# Mutations on a Nanobody Against a Bacterial Phosphatase

The surface covered here is mostly helical and mixed in character. Aromatic side chains sit beside a leucine, and acidic and basic residues lie close around them. A binder therefore has both greasy patches to cover and charges to answer. The target is a protein serine/threonine phosphatase from Gammaproteobacteria, and the binder is a nanobody.

Target sequence: MRYLSSGFTHRGGTRNHNEDAYLDVGDRGIWVVADGMGGYQAGDVASQLICDTVDSEIRKKDSGKFSVNDLESALLLSNQKIRDYGIRFLDDQTVGSTVVALMMQGRQFHLFWVGDSRCYLAREGRIRQLSKDHSQVAEMVEQGLLDEAEAESHPLSHVITRAVGVDDELRPDYLSGEVKEGDIFLICSDGISKEFNQEELNAFLSVGELEDAGRAIMHSALVKKSKDNITCILVKAELDCYAGFSGENGDDVTIPIYSR

Starting nanobody, the first current lead: QVQLVESGGGLVQPGGSLRLSCAASGFTFGNYIMGWFRQDPGKEREFVAALDWRYGNTAYADSVKGRFTISRDNAKNTLYLQMNNPKPEDTAVYYCARLYLGSVDYYPNPDDYWGQGTQVTVSS

Modelled complex:
């Protein structure tokens, strides 16, 4: 199994500053999206610290030796570094960021998240959200106090309940599962999920190559003049061992996309 | 090869000034937090000042706030510590440090890169 990826970020249609960050270490099967928050440049410090910490911890280890536990530890370390930064550089101002971190280990995916950035899985023509938002409206929906259809437009839709860098102890939520050939993972900040419902996202992911899908998502968000920073990473699972077979019985042959 | 070379140390009188330099080679400062630390014989190394090269944010130990200024020259790849109105208690060996890439850590750790130090002596 090999994984193709394409990452995109933009300040959005109305913002002059981008507090989102992403990390694409596709050759190690690791991807991160972080949505920073705080006044001035504090949010981009926080989101960048997450990505930089994860990248640095990956590079301390030889290929294949960075574990799922190492990824969790890197996220916990980033929490401490963001808090220390706030204390030392920002006069103890609270700064924070969401995170969604996806790791592939063979045919298994491993997902950690904090906040309301999301991971979706598109499989066999259907899309579903793998992560569960740490937001006030998500808690209200779970408790039956709010209809899911009303959550995105609710006055509290911007209020998250957990963030990296806010509390002394960070406990990321975690999910793992099997990866199937043709799976597409979409990791995004809320600037994407607020602009598009799951049906619209599924439609983007159904068309053409991965890069074209990502560009279409980003362009459509800009045309809509999104109010938030917009960031996404697309990851597609492919069988890489099939390159040696001819297409003579091609009805059941998976043709791998060559790496560029 | 990464190198950090401190210079500008020496003897200074109380109320005077001294400027320390840290010339870096083998890397570009752009994504690093750089710092100054100091140590007296028989004491623990202590934080003095730090600068986030990317965002320009600075931090200072309480004991030096208002007297010391950390700054940079991107063209020379050099970090500075301007020491105004030094006191006898500022006498120490001063070390330039590069905090580990992707790391915001004001504590000494194994991944930090250190210079050899420069002696500052404030006469009484």
């Amino acid at each position: 199994m090999r994984y193709l990826s394409s990452g995109f970020t933009h300040r959005g249609g109305t913002r002059n500053h981008n507090e989102d960050a992403y990390l694409d270490v596709g050759d190690r099967g690791i991807w991160v999206v972080a949505d920073g928050m705080g006044g001035y440049q504090a949010g981009d410090v926080a989101s960048q610290l997450i990505c930089d910490t994860v990248d640095s911890e990956i590079r301390k280890k030889d290929s294949g030796k960075f574990s799922v536990n190492d990824l969790e530890s890197a996220l916990l370390l980033s929490n401490q570094k963001i808090r220390d930064y706030g204390i030392r550089f920002l006069d103890d101002q609270t700064v924070g960021s969401t995170v969604v971190a996806l790791m592939m280990q063979g045919r298994q995916f491993h997902l950690f998240w904090v906040g309301d950035s999301r991971c979706y899985l598109a499989r066999e023509g259907r899309i579903r959200q793998l992560s569960k938002d740490h937001s006030q409206v998500a808690e209200m929906v779970e408790q039956g106090l709010l209809d899911e259809a009303e959550a995105e437009s609710h006055p509290l839709s911007h209020v998250i309940t957990r963030a990296v860098g806010v509390d002394d102890e960070l406990r990321p939520d975690y999910l793992s599962g099997e990866v199937k050939e043709g799976d597409i993972f979409l990791i995004c900040s809320d600037g994407i999920s607020k602009e598009f419902n799951q049906e619209e996202l599924n439609a983007f992911l159904s068309v053409g190559e991965l890069e074209d899908a990502g560009r279409a998502i980003m362009h459509s968000a800009l045309v809509k003049k999104s109010k938030d920073n917009i960031t996404c990473i697309l990851v597609k699972a492919e069988l890489d061992c099939y390159a040696g077979f001819s297409g003579e019985n091609g009805d059941d042959v998976t043709i791998p996309i060559y790496s560029r | 090869q990464v190198q950090l070379v401190e210079s500008g140390g020496g003897l200074v009188q109380p109320g005077g000034s001294l400027r320390l330099s840290c010339a870096a080679s083998g890397f570009t400062f752009g994504n690093y937090i750089m710092g100054w630390f100091r140590q007296d014989p028989g004491k623990e190394r202590e934080f003095v000042a730090a600068l986030d090269w990317r965002y320009g944010n600075t931090a200072y130990a309480d004991s030096v706030k208002g007297r010391f200024t950390i700054s940079r020259d991107n063209a020379k790849n050099t970090l500075y510590l301007q020491m105004n109105n030094p006191k006898p208690e500022d006498t120490a060996v001063y070390y330039c440090a590069r905090l580990y890439l992707g790391s915001v850590d004001y504590y000494p750790n194994p991944d930090d890169y250190w210079g050899q130090g420069t002696q500052v002596t404030v006469s009484s």

Residues are numbered sequentially along each chain, not by an antibody scheme. On the target, the aromatic patch is Tyr85 and Phe89, with Leu77 nearby. The charged residues include Asp44, Asp52, Glu57, Lys60, Lys81, Asp84 and Arg88. The nanobody meets this surface mainly with CDR2 and CDR3.

Nothing here was tested at the bench: the structures are computed, and so is every effect on binding.

Each question names a change to the current lead. Try to answer it before reading on.

## Phenylalanine in place of Val104

Q: Val104 sits in the nanobody's CDR3. What happens when a larger, aromatic side chain takes its place?

A: The variant ranks about level with the current lead, which stays as it is. Val104 makes only marginal contact with the target, while Phe104 packs against target Arg88 and Phe89. Nearby, the nanobody's Asp105 gains a salt bridge with Arg88, but its Tyr106 loses its packing on that same residue. These gains and losses may roughly cancel.

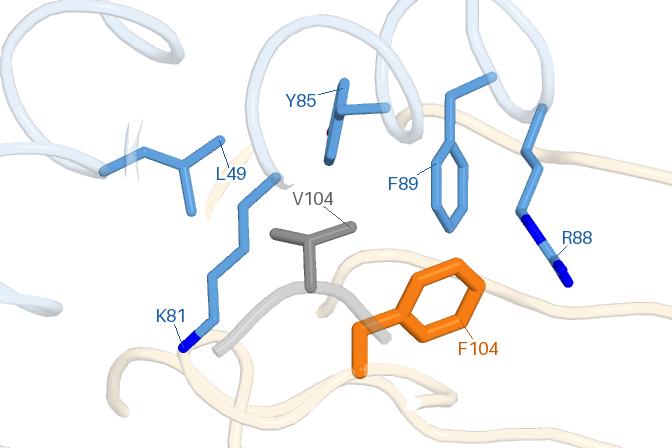
Close-up of phenylalanine in place of Val104, with the old side chain gray, the new one orange, and target residues Leu49, Lys81, Tyr85, Arg88 and Phe89 blue. Throughout, dashed lines are the polar contacts of just the one model drawn; the description keeps to bonds found in a majority of the models.

## Valine in place of Ala50

Q: Ala50 belongs to CDR2. Does a slightly bigger aliphatic side chain suit this position?

A: This mutation is predicted to impair binding, and the lead is unchanged. Ala50 packs on target Phe89. With valine, the model does not settle on a reliable placement, so no new contacts can be read. Valine's extra bulk may crowd the space beside Phe89.

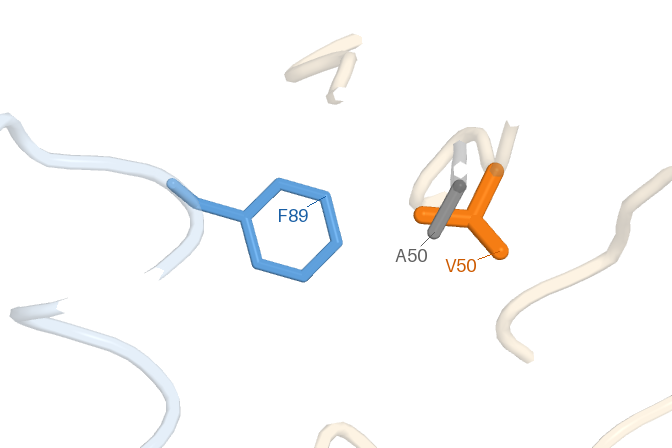
Close-up of valine in place of Ala50, with target residue Phe89.

## Tyrosine in place of Arg54

Q: Arg54 is also in CDR2. Can an aromatic ring stand in for its long, charged side chain?

A: The variant ranks far worse, so the lead keeps Arg54. In the lead, arginine packs on target Gln48; with tyrosine, the predicted placement is unreliable. Tyrosine lacks arginine's positive charge, but the loss of one contact with Gln48 does not by itself explain so large a drop.

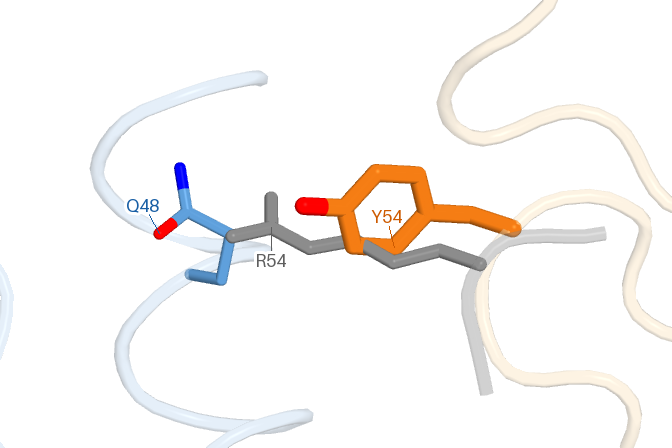
Close-up of tyrosine in place of Arg54, with target residue Gln48.

## Histidine in place of Leu51

Q: Leu51 lies between Ala50 and Asp52 in CDR2. What does a more polar ring do here?

A: It is predicted to impair binding badly, and the lead does not move. Leu51 has only slight contact with target Phe89, and the histidine variant gives no trustworthy pose. So small a contact does not account for the size of the effect.

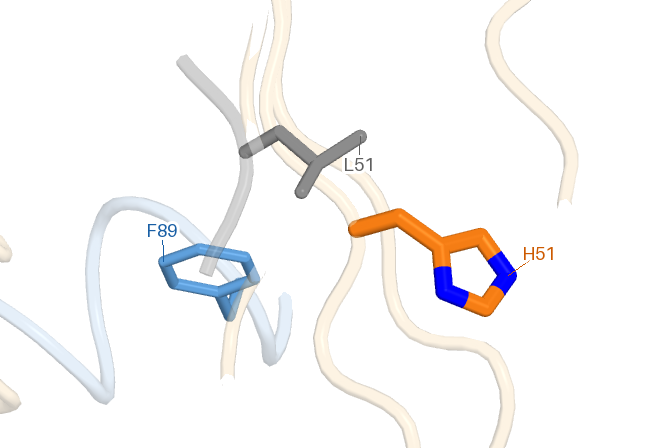
Close-up of histidine in place of Leu51, with target residue Phe89.

## Leucine in place of Gly102, with serine in place of Tyr106

Q: Both positions are in CDR3. One gains a greasy side chain while the other gives up an aromatic ring. What is the net effect?

A: The pair ranks better and becomes the current lead. Gly102 makes only passing contact with the target, whereas Leu102 packs on Tyr85 and Phe89. Tyr106 had packed on target Arg88, and Ser106 makes no steady contact. Elsewhere in the loop, Tyr100 now packs on target Leu77 and Leu101 on Lys81. The new hydrophobic cover over the aromatic patch is a likely contributor, but the two mutations were not tried separately.

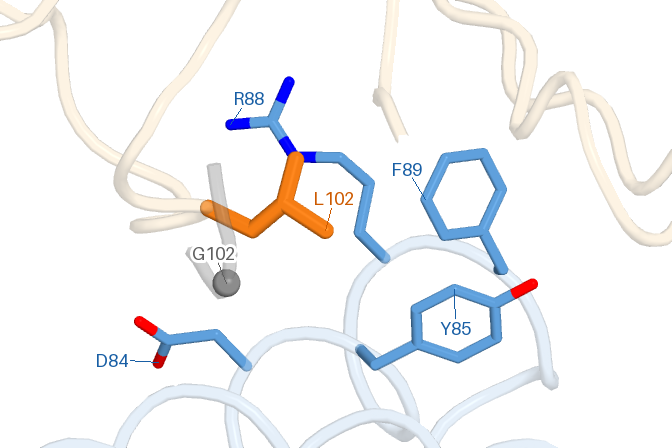
Close-up of leucine in place of Gly102, the old binder laid onto the new pose, with target residues Asp84, Tyr85, Arg88 and Phe89.

## Asparagine in place of Asp52, with alanine in place of Leu102

Q: The nanobody's Asp52 is in CDR2 and Leu102 in CDR3. What follows when one loses its charge and the other most of its side chain?

A: This variant ranks far worse, and the lead is kept. There, the nanobody's Asp52 hydrogen-bonds to and packs on target Tyr85, while Leu102 packs on Tyr85 and Phe89. Neither replacement has a dependable placement. Alanine offers less surface to the aromatic patch, which may contribute, but the pair cannot show how the harm is shared.

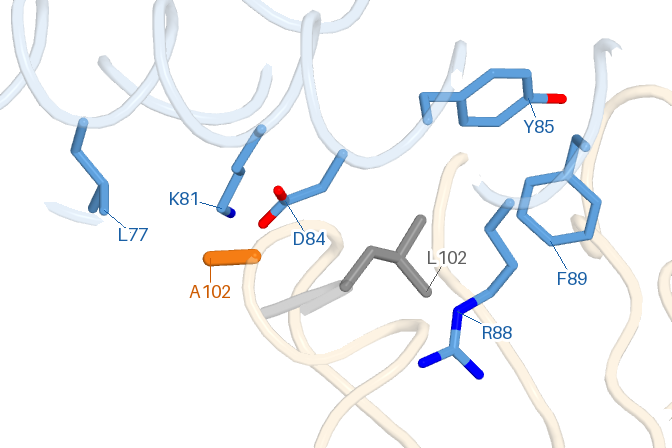
Close-up of alanine in place of Leu102, the variant laid onto the earlier design's pose, with target residues Leu77, Lys81, Asp84, Tyr85, Arg88 and Phe89.

## Leucine in place of Ala59, with arginine in place of Leu102

Q: Ala59 is at the far end of CDR2. What if it grows, while CDR3's Leu102 becomes long and charged?

A: Binding is predicted to be far weaker, so the lead stands. Leu59 still packs on target Arg88 and Phe89, as Ala59 does. Arg102 leaves Phe89, packs on target Leu49 and Tyr85, and forms a salt bridge with target Asp52. Meanwhile, the nanobody's Arg54 loses its own salt bridge with that aspartate, and Ala50 loses Phe89. The two arginines may be competing for one acidic partner, though the pairing leaves the cause open.

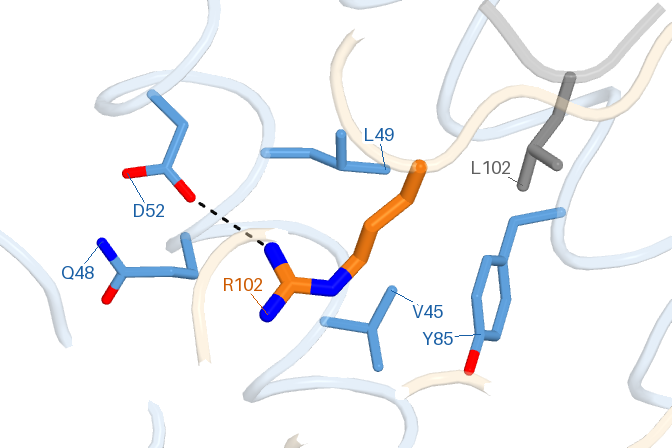
Close-up of arginine in place of Leu102, the old binder laid onto the new pose, with target residues Val45, Gln48, Leu49, Asp52 and Tyr85.

## Threonine in place of Ser103, with tyrosine in place of Asp111

Q: Both residues are in CDR3. How do one added methyl group and one lost negative charge play out together?

A: The variant ranks worse and is not carried forward. In the lead, the backbone of Ser103 hydrogen-bonds to target Asp84 and Arg88; Thr103 only packs on Asp84. Asp111 forms a salt bridge with target Lys60, which Tyr111 replaces with packing. Losing a negative charge opposite a lysine is a plausible cost, but the two effects are not separated.

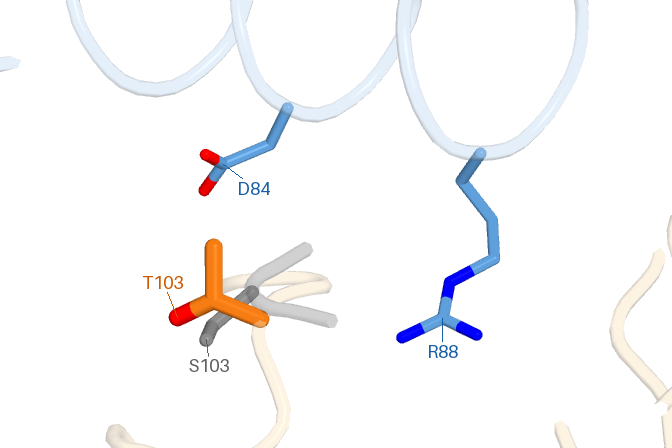
Close-up of threonine in place of Ser103, with target residues Asp84 and Arg88.

## Phenylalanine in place of Tyr100

Q: This CDR3 mutation keeps the ring and removes only the hydroxyl. Does that matter?

A: It is predicted to impair binding, and the lead retains Tyr100. That tyrosine hydrogen-bonds to target Glu57 and packs on Leu77 and Lys81, while its backbone also hydrogen-bonds to Lys81. Phe100 keeps only the packing on Leu77. Without a hydroxyl, it cannot replace the side-chain bond to Glu57, which probably accounts for part of the loss.

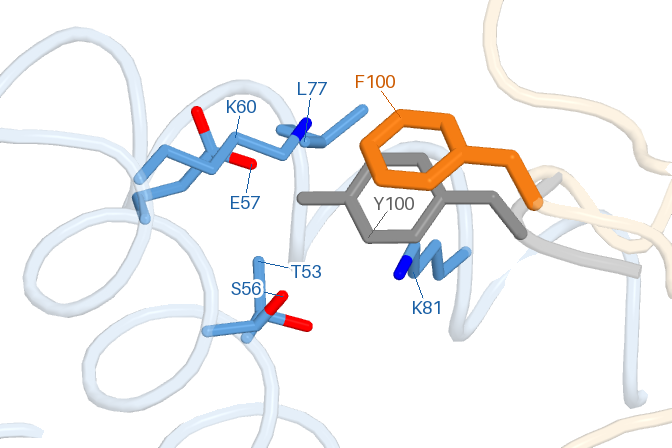
Close-up of phenylalanine in place of Tyr100, with target residues Thr53, Ser56, Glu57, Lys60, Leu77 and Lys81.

## Serine in place of Phe29

Q: Phe29 is in CDR1. What happens when this large aromatic becomes small and polar?

A: The variant ranks better and becomes the current lead. Neither Phe29 nor Ser29 holds a steady contact with the target. The nanobody's Arg54 swaps its salt bridge with target Asp52 for a hydrogen bond to Gln48, but that exchange does not clearly explain the gain.

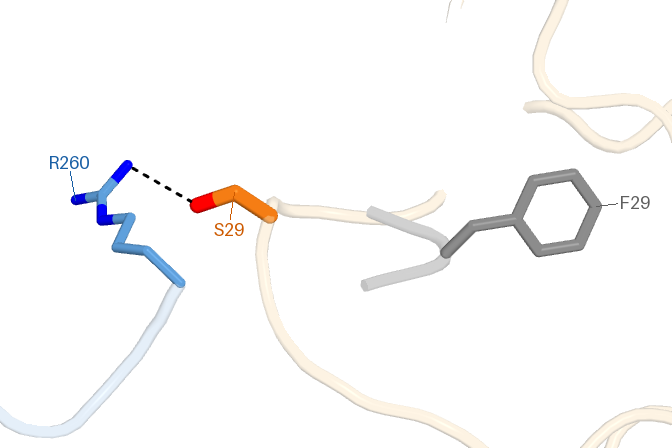
Close-up of serine in place of Phe29, the old binder laid onto the new pose, with target residue Arg260.

## Asparagine in place of Tyr55

Q: Tyr55 sits in CDR2. Can a small polar side chain do its work?

A: No: the variant ranks far worse, and the lead is unchanged. Tyr55 packs on target Asp44 and Val45 and hydrogen-bonds to the backbone of Asp44. Asn55 instead hydrogen-bonds to Tyr85. Contacts made by the nanobody's Phe47, Arg54 and Tyr100 are lost too. Asparagine is probably too small to replace the tyrosine's broad packing.

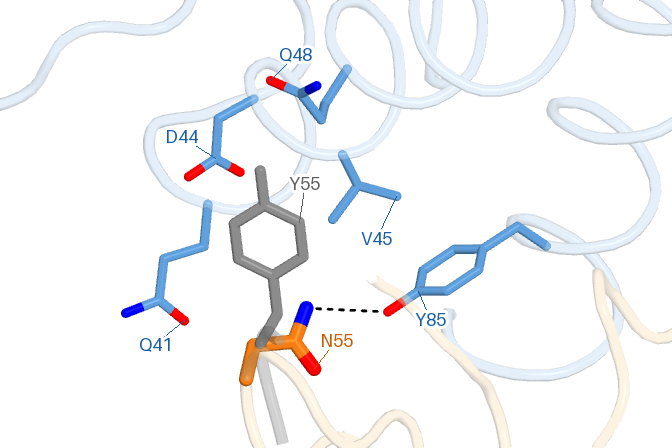
Close-up of asparagine in place of Tyr55, with target residues Gln41, Asp44, Val45, Gln48 and Tyr85.

## Phenylalanine in place of Tyr55, with arginine in place of Tyr100

Q: Here CDR2 keeps a ring without its hydroxyl, and CDR3 trades a ring for a positive charge. How does the pair fare?

A: It is predicted to impair binding severely, so both tyrosines stay in the lead. Together they supply hydrogen bonds to the Asp44 backbone and to Glu57, plus packing on Asp44, Val45, Leu77 and Lys81. Neither new side chain is placed reliably. Phe55 cannot make the old hydroxyl bond, but this pair does not reveal which mutation does more damage.

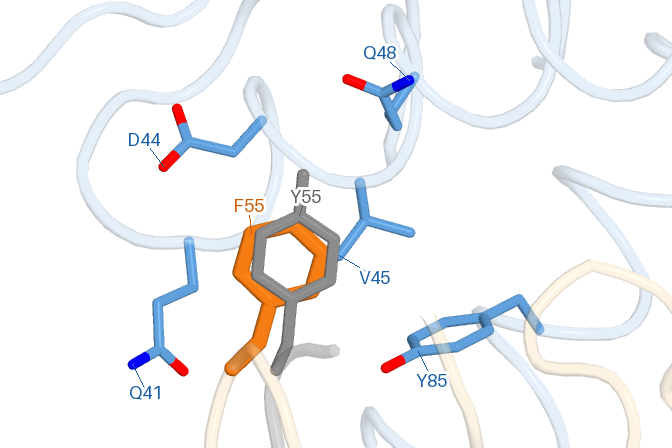
Close-up of phenylalanine in place of Tyr55, with target residues Gln41, Asp44, Val45, Gln48 and Tyr85.

## Tryptophan in place of Leu101

Q: Leu101 is in the middle of CDR3. Is there a use for a much larger aromatic?

A: The variant ranks better and takes over as the current lead. Leu101 packs only on target Lys81. Trp101 packs on Leu77, Gln80, Lys81 and Asp84, and hydrogen-bonds to Asp84. Some neighbouring contacts shift, including the loss of Tyr100's backbone bond to Lys81. Tryptophan's large surface, with its ability to hydrogen-bond, likely outweighs those losses.

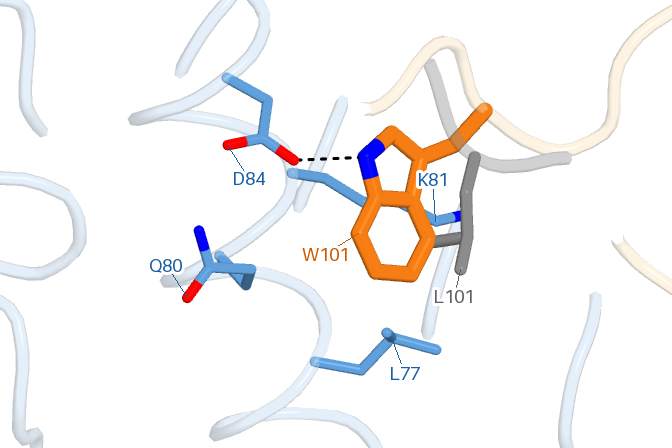
Close-up of tryptophan in place of Leu101, with target residues Leu77, Gln80, Lys81 and Asp84.

## Phenylalanine in place of Asp52

Q: The nanobody's Asp52 is in CDR2, facing an aromatic part of the target. Would a ring serve better than an acid?

A: The variant ranks far worse, and the lead keeps its aspartate. Asp52 hydrogen-bonds to and packs on target Tyr85. Phenylalanine gives no reliable pose, and its side chain cannot form that hydrogen bond, a likely part of the problem.

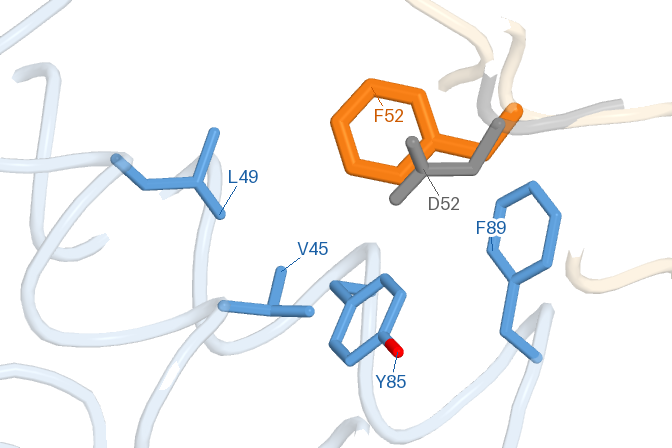
Close-up of phenylalanine in place of Asp52, with target residues Val45, Leu49, Tyr85 and Phe89.

## The overall best

The best design is the tryptophan variant, which also carries Ser29, Leu102 and Ser106. It ranks far better than the starting nanobody, and its interface is modelled with confidence.

Final sequence: QVQLVESGGGLVQPGGSLRLSCAASGFTSGNYIMGWFRQDPGKEREFVAALDWRYGNTAYADSVKGRFTISRDNAKNTLYLQMNNPKPEDTAVYYCARLYWLSVDSYPNPDDYWGQGTQVTVSS

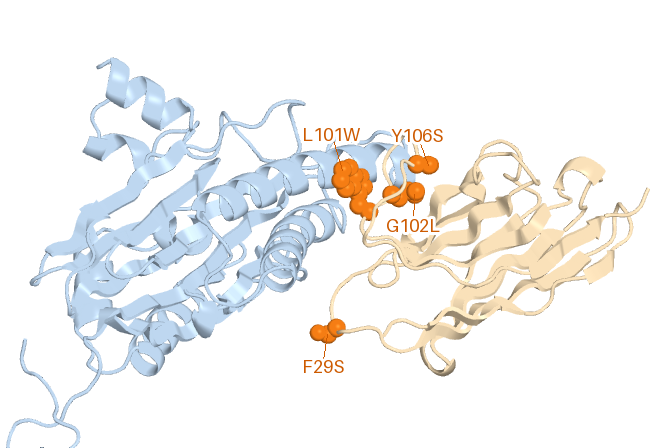
The whole final complex, with the target pale blue, the binder pale orange, and the side chains that differ from the start shown as orange spheres.

## What this target wants from a binder

The predictions favor a CDR2 that keeps its precise polar contacts. Position 52 wants aspartate for target Tyr85, and position 55 wants tyrosine, with both its ring and its hydroxyl in use near Asp44. Arginine suits position 54, by Gln48 and Asp52. Small alanine suits position 50, against Phe89. Leucine is favored at position 51, though its contacts do not say why.

In CDR3, tyrosine at position 100 serves Glu57 and Leu77, and tryptophan at 101 spans Leu77 to Asp84. Leucine at 102 covers the aromatic patch; both replacements tried there ranked far worse, though each came with another mutation. Ser103 and Asp111 are best kept together, since their separate roles are untested. Position 104 looked tolerant in the starting design. Serine at 29 is favored without a clear contact reason, and serine at 106 was tested only alongside Leu102.

What to avoid is extra bulk at position 50, loss of the tyrosine hydroxyl at 100, and replacement of the acid at 52. An added contact is no guarantee either: a new salt bridge or hydrogen bond can arrive as established ones disappear.